Student: How does a binder grip a site that mixes greasy helical side chains with a few polar groups and the exposed backbone of a loop?

Tutor: It has to cover the nonpolar surface while finding partners for the polar groups it buries. Here the site belongs to a thioredoxin family protein from Actinomycetes. Every structure and outcome we discuss is computed, and none rests on measurement.

Student: The target sequence is MTATVQFDVFTSAFCGACTRTRAVLARAAEYIPGSTVVEHPIETEPDLAESLGIASTPTVIVRDSTGAEALRLTGVPNVHHVLAAGVRVLEQAPPHVPSP

The starting nanobody is QVQLVQSGGGLVQAGGSLRLSCAASVRLFTIILMGWYRQAPGKQRELVADIFGPDLIHYADSGKGRFTISRDNAKNTVYLQMNRLKPEDTAVYYCHAFYRGRGYQSAWGQGTQVTVSS

Predicted starting complex, target first:
């Protein structure tokens, strides 16, 4: 089993910064095979956003192979920041062990 | 396992230039990230420059404007051109690669000493 990284981006409608962040994440995903990007519009997922303490959009949560939040990026990141975060998560991830 | 073999380095007077080389045992297009780190005595290892894939380059502030990272795919080699060297650039320089084999892994070169005399 290979370690994984997922970028959860929390967005809102009519948000130019969110549009830019989507583009940044799409470009970053091209550099790391096996990485994934999942968008969470706060308008359609307000309970999830509240439970995670999402205070602003865009917010990107970087998740390791267990699904745990490893770190959080607020505002519009640049492509290198996203990639460095992803590599950090992948370098430090323990080997994947399937749950019973 | 990717192996990284470094060359270059040595003693140079302030204001001089050096070019460091790092040859990989695999084709560079299979490597996610290659970069250069340095460690001066008594200090923590710090990033100098890296390159994601073929084209996304980043420089740490310490060498920005003086250092250039580049890659030669035919030779499976990444270079660090260091110009206008200062005594504070004195350190052991390490090549780093992050790649996906059976899983994600890092490889480090053996290190090369750069000494800049005043």
């Amino acid at each position: 089993m290979t370690a994984t990284v997922q970028f959860d981006v929390f967005t809102s409608a009519f948000c130019g910064a969110c549009t830019r962040t989507r583009a940044v994440l799409a470009r970053a995903a091209e550099y790391i095979p096996g990485s994934t990007v999942v968008e969470h519009p706060i308008e359609t997922e307000p309970d999830l956003a509240e439970s995670l303490g999402i205070a602003s959009t865009p917010t990107v949560i970087v998740r390791d192979s267990t699904g745990a939040e490893a770190l959080r990026l607020t505002g519009v990141p640049n492509v290198h920041h996203v990639l460095a975060a992803g590599v950090r998560v992948l370098e430090q991830a323990p080997p994947h062990v399937p749950s019973p | 396992q990717v192996q990284l073999v470094q060359s270059g380095g040595g003693l140079v007077q302030a204001g001089g230039s050096l070019r460091l080389s790092c040859a990989a045992s695999v084709r560079l297009f299979t490597i996610i990230l290659m970069g250069w780190y340095r460690q001066a005595p008594g200090k923590q290892r710090e990033l100098v420059a890296d390159i994601f894939g073929p084209d996304l380059i980043h420089y740490a502030d310490s060498g920005k404007g003086r250092f250039t990272i580049s890659r030669d795919n035919a030779k499976n080699t990444v270079y660090l051109q260091m110009n206008r060297l200062k005594p504070e650039d004195t350190a052991v320089y390490y090549c780093h690669a992050f790649y996906r084999g059976r899983g994600y892994q890092s490889a480090w070169g053996q290190g090369t000493q750069v000494t800049v005399s005043s």

Numbering runs sequentially along each chain, with no antibody scheme. How do the two meet?

Tutor: The binder's CDR2 lies against the target's helical residues Tyr31, Val79, His80, Leu83 and Val87. CDR3 reaches Val87, Leu90 and Glu91, along with loop residues Thr2, Ala3, Ile32 and Pro33. CDR1 touches the target's Pro33 and Val87. Each round modifies the running best, initially this design.

Student: I'm worried G53R might wreck binding. Should I be?

Tutor: Yes, binding is predicted to worsen sharply. Gly53 in CDR2 only grazes the target's Tyr31, and with arginine there is no reliable placement for the binder. The position may lack room, or may need glycine's backbone freedom.

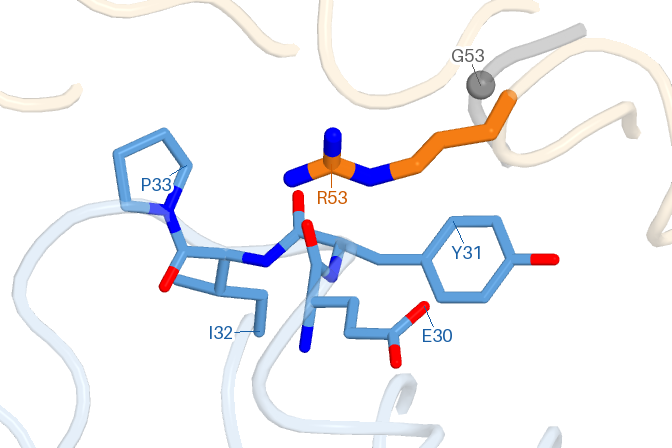
G53R laid onto the earlier pose, with the old residue gray, the new one orange and the target's Glu30, Tyr31, Ile32 and Pro33 blue. Dashes in these pictures mark polar contacts in a single prediction; the text follows the consensus of the predictions, so the two can differ.

Student: Does F52L+R100Y bind less well than the running best?

Tutor: Yes, far less well in the prediction. Phe52 in CDR2 rests against the target's Tyr31, His80, Leu83 and Val87, while Arg100 in CDR3 hydrogen-bonds to the backbone of its Pro33. The variant has no trustworthy pose, and either replacement could be responsible.

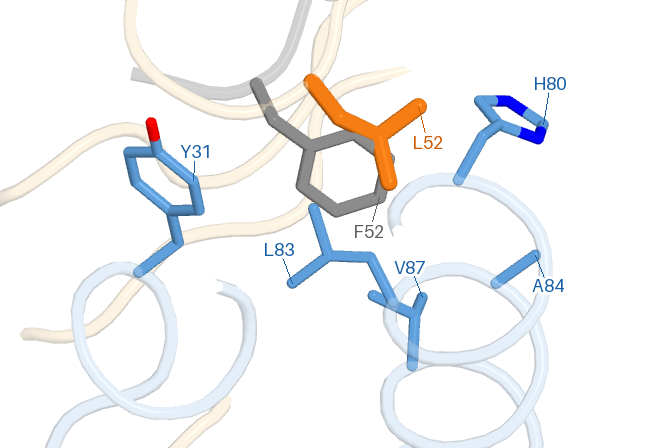
F52L beside the target's Tyr31, His80, Leu83 and Val87.

Student: If the binder carried G103Y, would binding get stronger?

Tutor: No, it is expected to weaken greatly. Gly103 in CDR3 just brushes the target's Thr2, and tyrosine leaves the docking uncertain. A bulky ring may disturb the loop's shape.

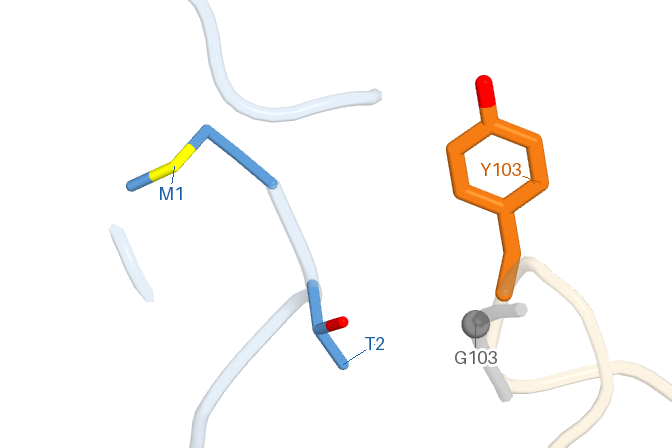
G103Y laid onto the earlier pose, near the target's Met1 and Thr2.

Student: Does L56Q+G103A reduce affinity?

Tutor: Yes, predicted affinity falls steeply, and no convincing complex emerges. Leu56 in CDR2 covers the target's Tyr31 and Val79, a nonpolar patch that should suit glutamine's amide poorly. But the binder also loses Gly103, so the causes are entangled.

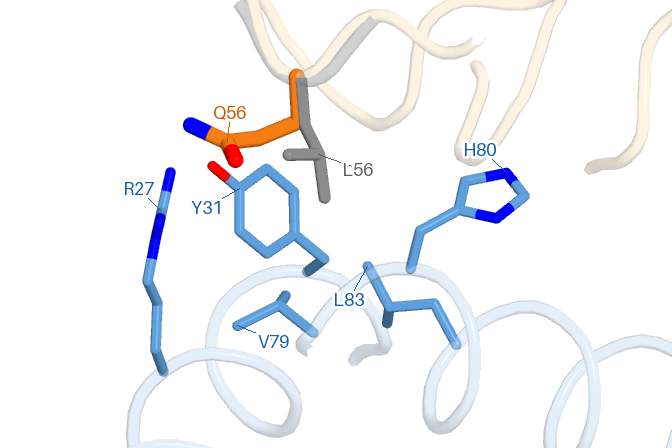
L56Q laid onto the earlier pose, near the target's Tyr31 and Val79.

Student: Rank F52P+F98V against the running best.

Tutor: The running best is predicted to bind far more strongly. The variant, which cannot be placed with confidence, removes two binder rings: Phe52, and Phe98 in CDR3, which lies across the target's Val87, Leu90 and Glu91. Smaller residues probably cover those helical surfaces poorly.

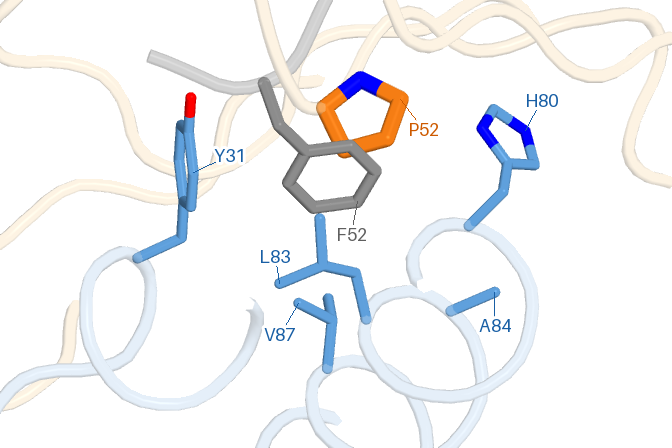
F52P beside the target's Tyr31, His80, Leu83 and Val87.

Student: Should I worry about I32V+G103A?

Tutor: Yes, modelled binding worsens. In CDR1, Ile32 leans on the target's Pro33, whereas the shorter valine merely skims its Tyr31. Ala103 makes no lasting contact. The binder's Arg100 picks up the target's Thr2 but loses its bond to Pro33. The binder also loses the hydrogen bond from His96 to Glu91, and Tyr104's contact with the target's Ile32. Small replacements can apparently unsettle their neighbours.

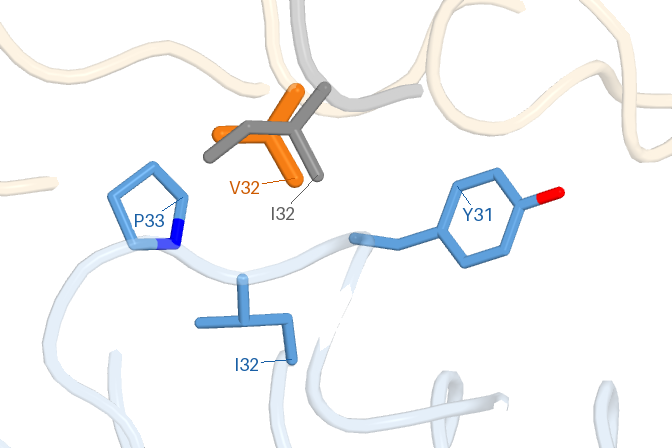
I32V near the target's Tyr31, Ile32 and Pro33.

Student: Does Q105S bind less well than the running best?

Tutor: No, it is predicted to bind better, and becomes the running best. Neither glutamine nor serine at this CDR3 position touches the target consistently, so the contacts don't explain the gain.

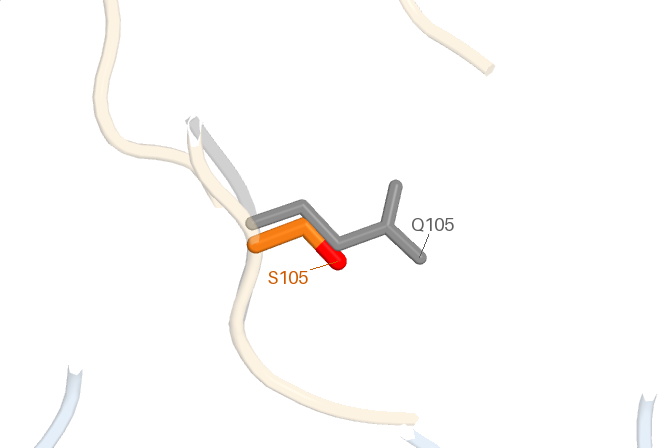
Q105S, with no target residue close enough to be drawn.

Student: Would adding F29D+H58Y strengthen binding?

Tutor: Yes, it is expected to, and both are carried forward. Position 29 in CDR1 has no steady target contact before or after. In CDR2, Tyr58 sits against the target's His80 as His58 did. The larger ring may fit better, but neither replacement can be credited alone.

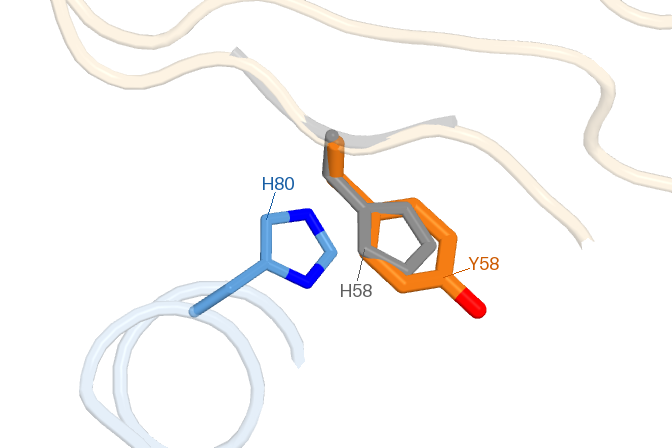
H58Y beside the target's His80.

Student: Does I32T+D55Y reduce affinity?

Tutor: Yes, computed affinity drops heavily. The binder's Thr32 gives up the packing on the target's Pro33 and only grazes Tyr31. In CDR2, Asp55 hydrogen-bonded to that Tyr31, while Tyr55 finds no regular partner. The binder shifts, and its Leu56 leaves the target's Val79.

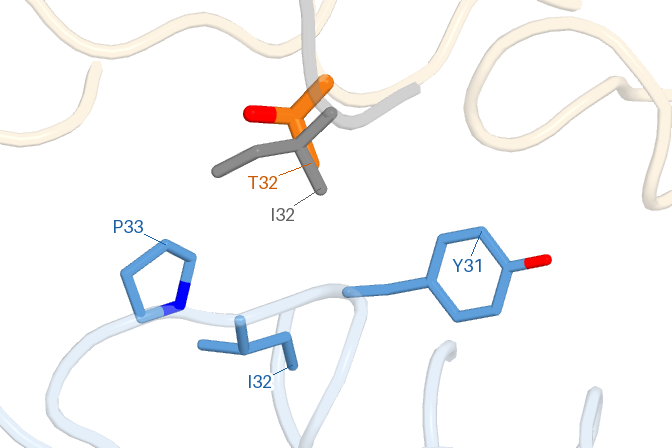
I32T near the target's Tyr31, Ile32 and Pro33.

Student: Which binds more strongly, F98K+R100V or the running best?

Tutor: The running best, by a wide predicted margin, and the variant's pose is unresolved. Lysine might seem a partner for the target's Glu91, but the binder's Phe98 also covers Val87 and Leu90, where a charge should be unwelcome. Valine, meanwhile, cannot make Arg100's side-chain hydrogen bond.

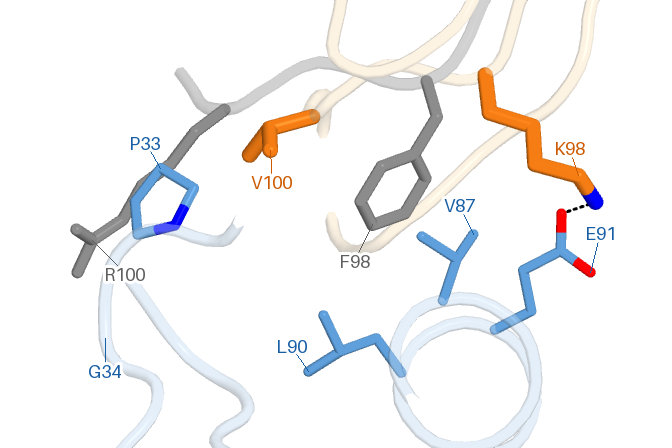
F98K+R100V near the target's Pro33, Val87, Leu90 and Glu91.

Student: Could F52W+Y104I wreck binding?

Tutor: Yes, the prediction is much worse, with no dependable pose. Tyr104 in CDR3 does two jobs, nestling against the target's Ala3, Ile32 and Leu90 and hydrogen-bonding to the Pro33 backbone. Isoleucine has neither ring nor hydroxyl. Tryptophan may also be too large for the space the binder's Phe52 fills.

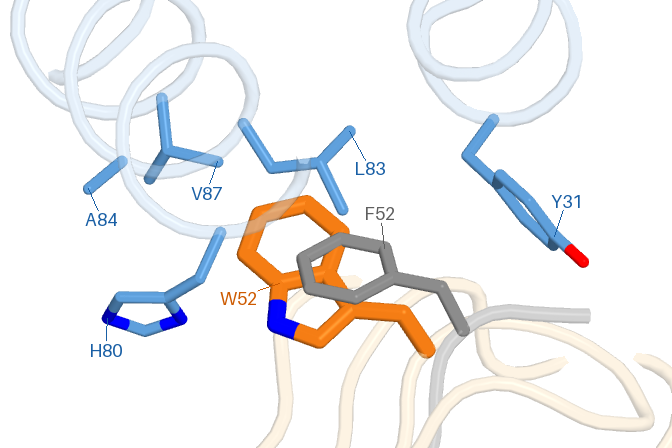
F52W beside the target's Tyr31, His80, Leu83 and Val87.

Student: Does Y104E bind less well?

Tutor: Yes, much less well in the model. Glu104 keeps none of the tyrosine's contacts, the pose moves, and the binder's Arg100 settles on the target's Leu90. This replacement isolates the position. A carboxylate presumably suits neither the greasy surface nor a backbone carbonyl that needs a donor.

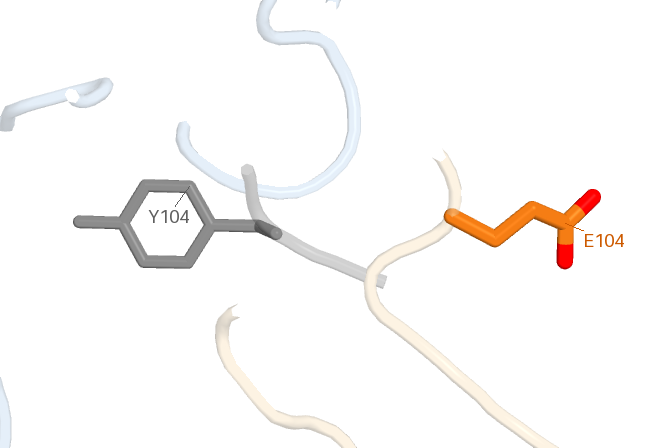
Y104E with the old binder laid onto the new pose, and no target residue close enough to be drawn.

Student: Would F52Q+Y104D make binding stronger?

Tutor: No, it should weaken drastically, and no credible arrangement is found. Two binder rings that cover nonpolar target surface become polar side chains, which are costly to strip of water.

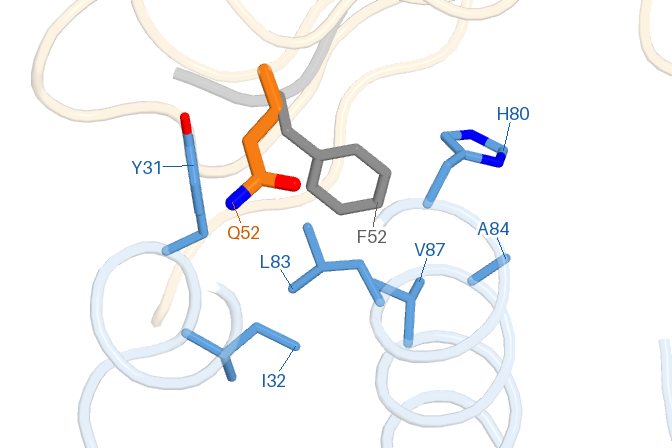
F52Q laid onto the earlier pose, near the target's Tyr31, His80, Leu83 and Val87.

Student: Does Y58L+R100K reduce affinity?

Tutor: Yes, predicted affinity decreases. The binder's Leu58 still meets the target's His80, but Lys100 only skims Thr2 and Pro33, without arginine's hydrogen bond. New contacts from the binder's Leu56 to His80 and Tyr104 to Thr2 don't compensate. Keeping the charge may not be enough, though the lost ring could matter too.

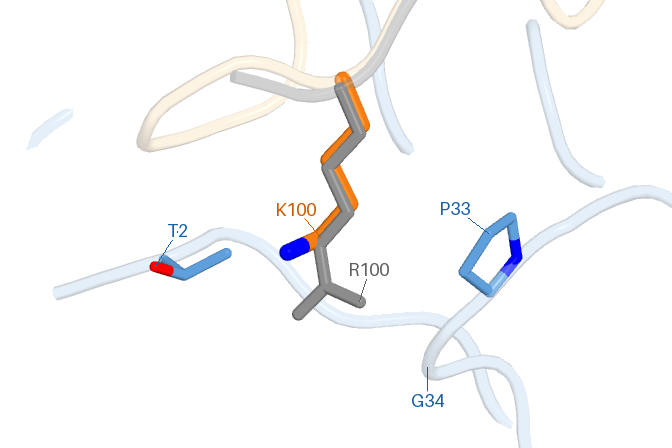
R100K near the target's Thr2, Pro33 and Gly34.

Student: Rank L33M+L56I against the running best.

Tutor: The variant is predicted to be stronger and takes over as the running best. The binder's Ile56 keeps the target's Tyr31 and Val79 and adds His80 and Leu83, while its Asp55 gains a salt bridge to Arg27. In exchange, Met33 in CDR1 only brushes the target's Val87, where Leu33 sat firmly, and the binder's Phe52 leaves Tyr31. Isoleucine's branching plausibly fits this patch better, though it isn't tried alone.

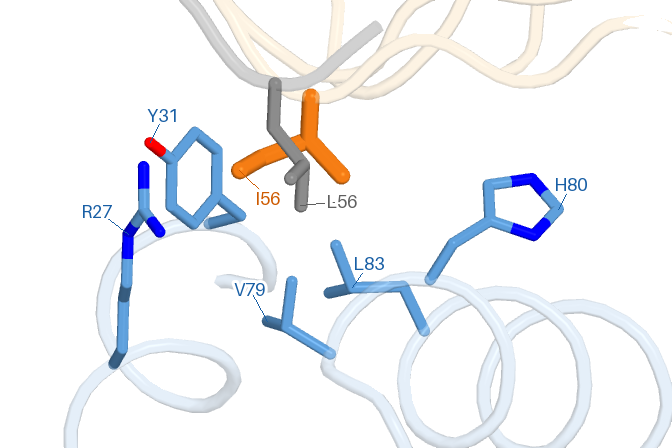
L56I among the target's Arg27, Tyr31, Val79, His80 and Leu83.

Student: Should I fear for binding with Y58E+Y104F?

Tutor: Yes, a large loss is predicted. The binder's Phe104 keeps the target's Ala3 and Leu90 and adds Thr2, but loses the hydrogen bond to Pro33. Glu58 still touches the target's His80, and the binder's Arg102 regains a backbone hydrogen bond to Thr2. The missing hydroxyl is a reasonable suspect, as is the new charge at 58.

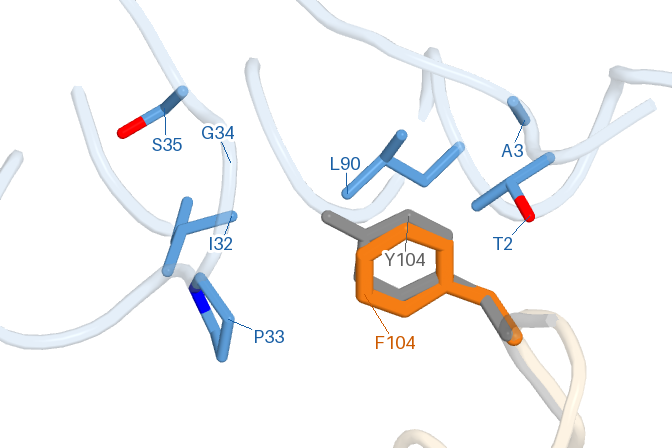
Y104F near the target's Thr2, Ala3, Pro33 and Leu90.

Student: Does D50P+G103P bind less well?

Tutor: Yes, modelled binding is far weaker. Asp50 in CDR2 both hydrogen-bonds to and lies against the target's His80, and proline does neither. The binder's Phe52 moves from His80 and Val87 to Ala84. Pro103 reaches the target's Thr2 and Ala3, which glycine no longer steadily touched, and the binder's Met33 settles on Val87. Those gains apparently cannot offset the disruption around His80 or the stiffer backbone.

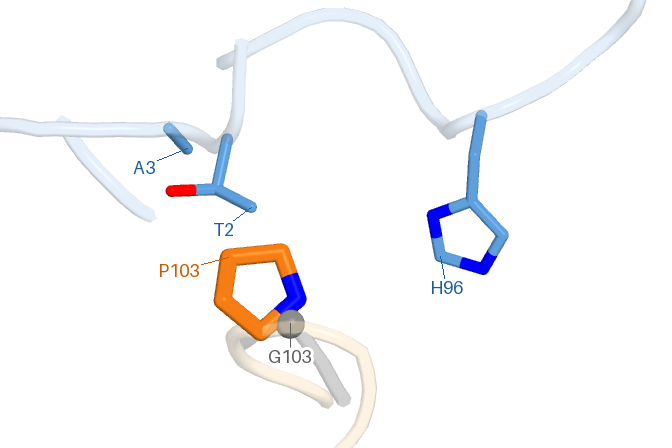
G103P near the target's Thr2 and Ala3.

Student: Which design comes out best overall?

Tutor: The one carrying F29D+L33M+L56I+H58Y+Q105S. It is predicted to bind far better than the start, with a confidently modelled interface.

Its sequence is QVQLVQSGGGLVQAGGSLRLSCAASVRLDTIIMMGWYRQAPGKQRELVADIFGPDIIYYADSGKGRFTISRDNAKNTVYLQMNRLKPEDTAVYYCHAFYRGRGYSSAWGQGTQVTVSS

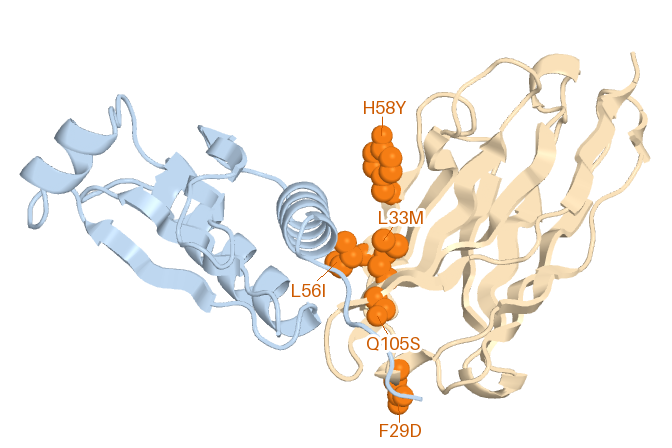
The final complex, with the target pale blue, the binder pale orange and the side chains that differ from the start as orange spheres.

Student: So what does this target want from a binder?

Tutor: The predictions favor nonpolar cover for its helices, with polar partners at particular spots. On the binder, that means phenylalanine at 52 over His80, Leu83 and Val87, phenylalanine at 98 over Val87, Leu90 and Glu91, and isoleucine at 56 against Tyr31 and Val79. Asp50 and Tyr58 attend to the target's His80, Asp55 pairs with its Arg27 and Tyr31, and Ser106 bonds to its Glu91.

Around the target's Pro33, they favor the binder's Ile32, Arg100 and Tyr104, whose ring covers Ala3 and Leu90 while its hydroxyl can bond to the backbone.

They disfavor an acid at binder position 104 and bulky replacements for Gly53 or Gly103. Every variant that alters Phe52, Phe98 or Arg100 also fares worse, although those always come in pairs of replacements, so the evidence for each position is less direct.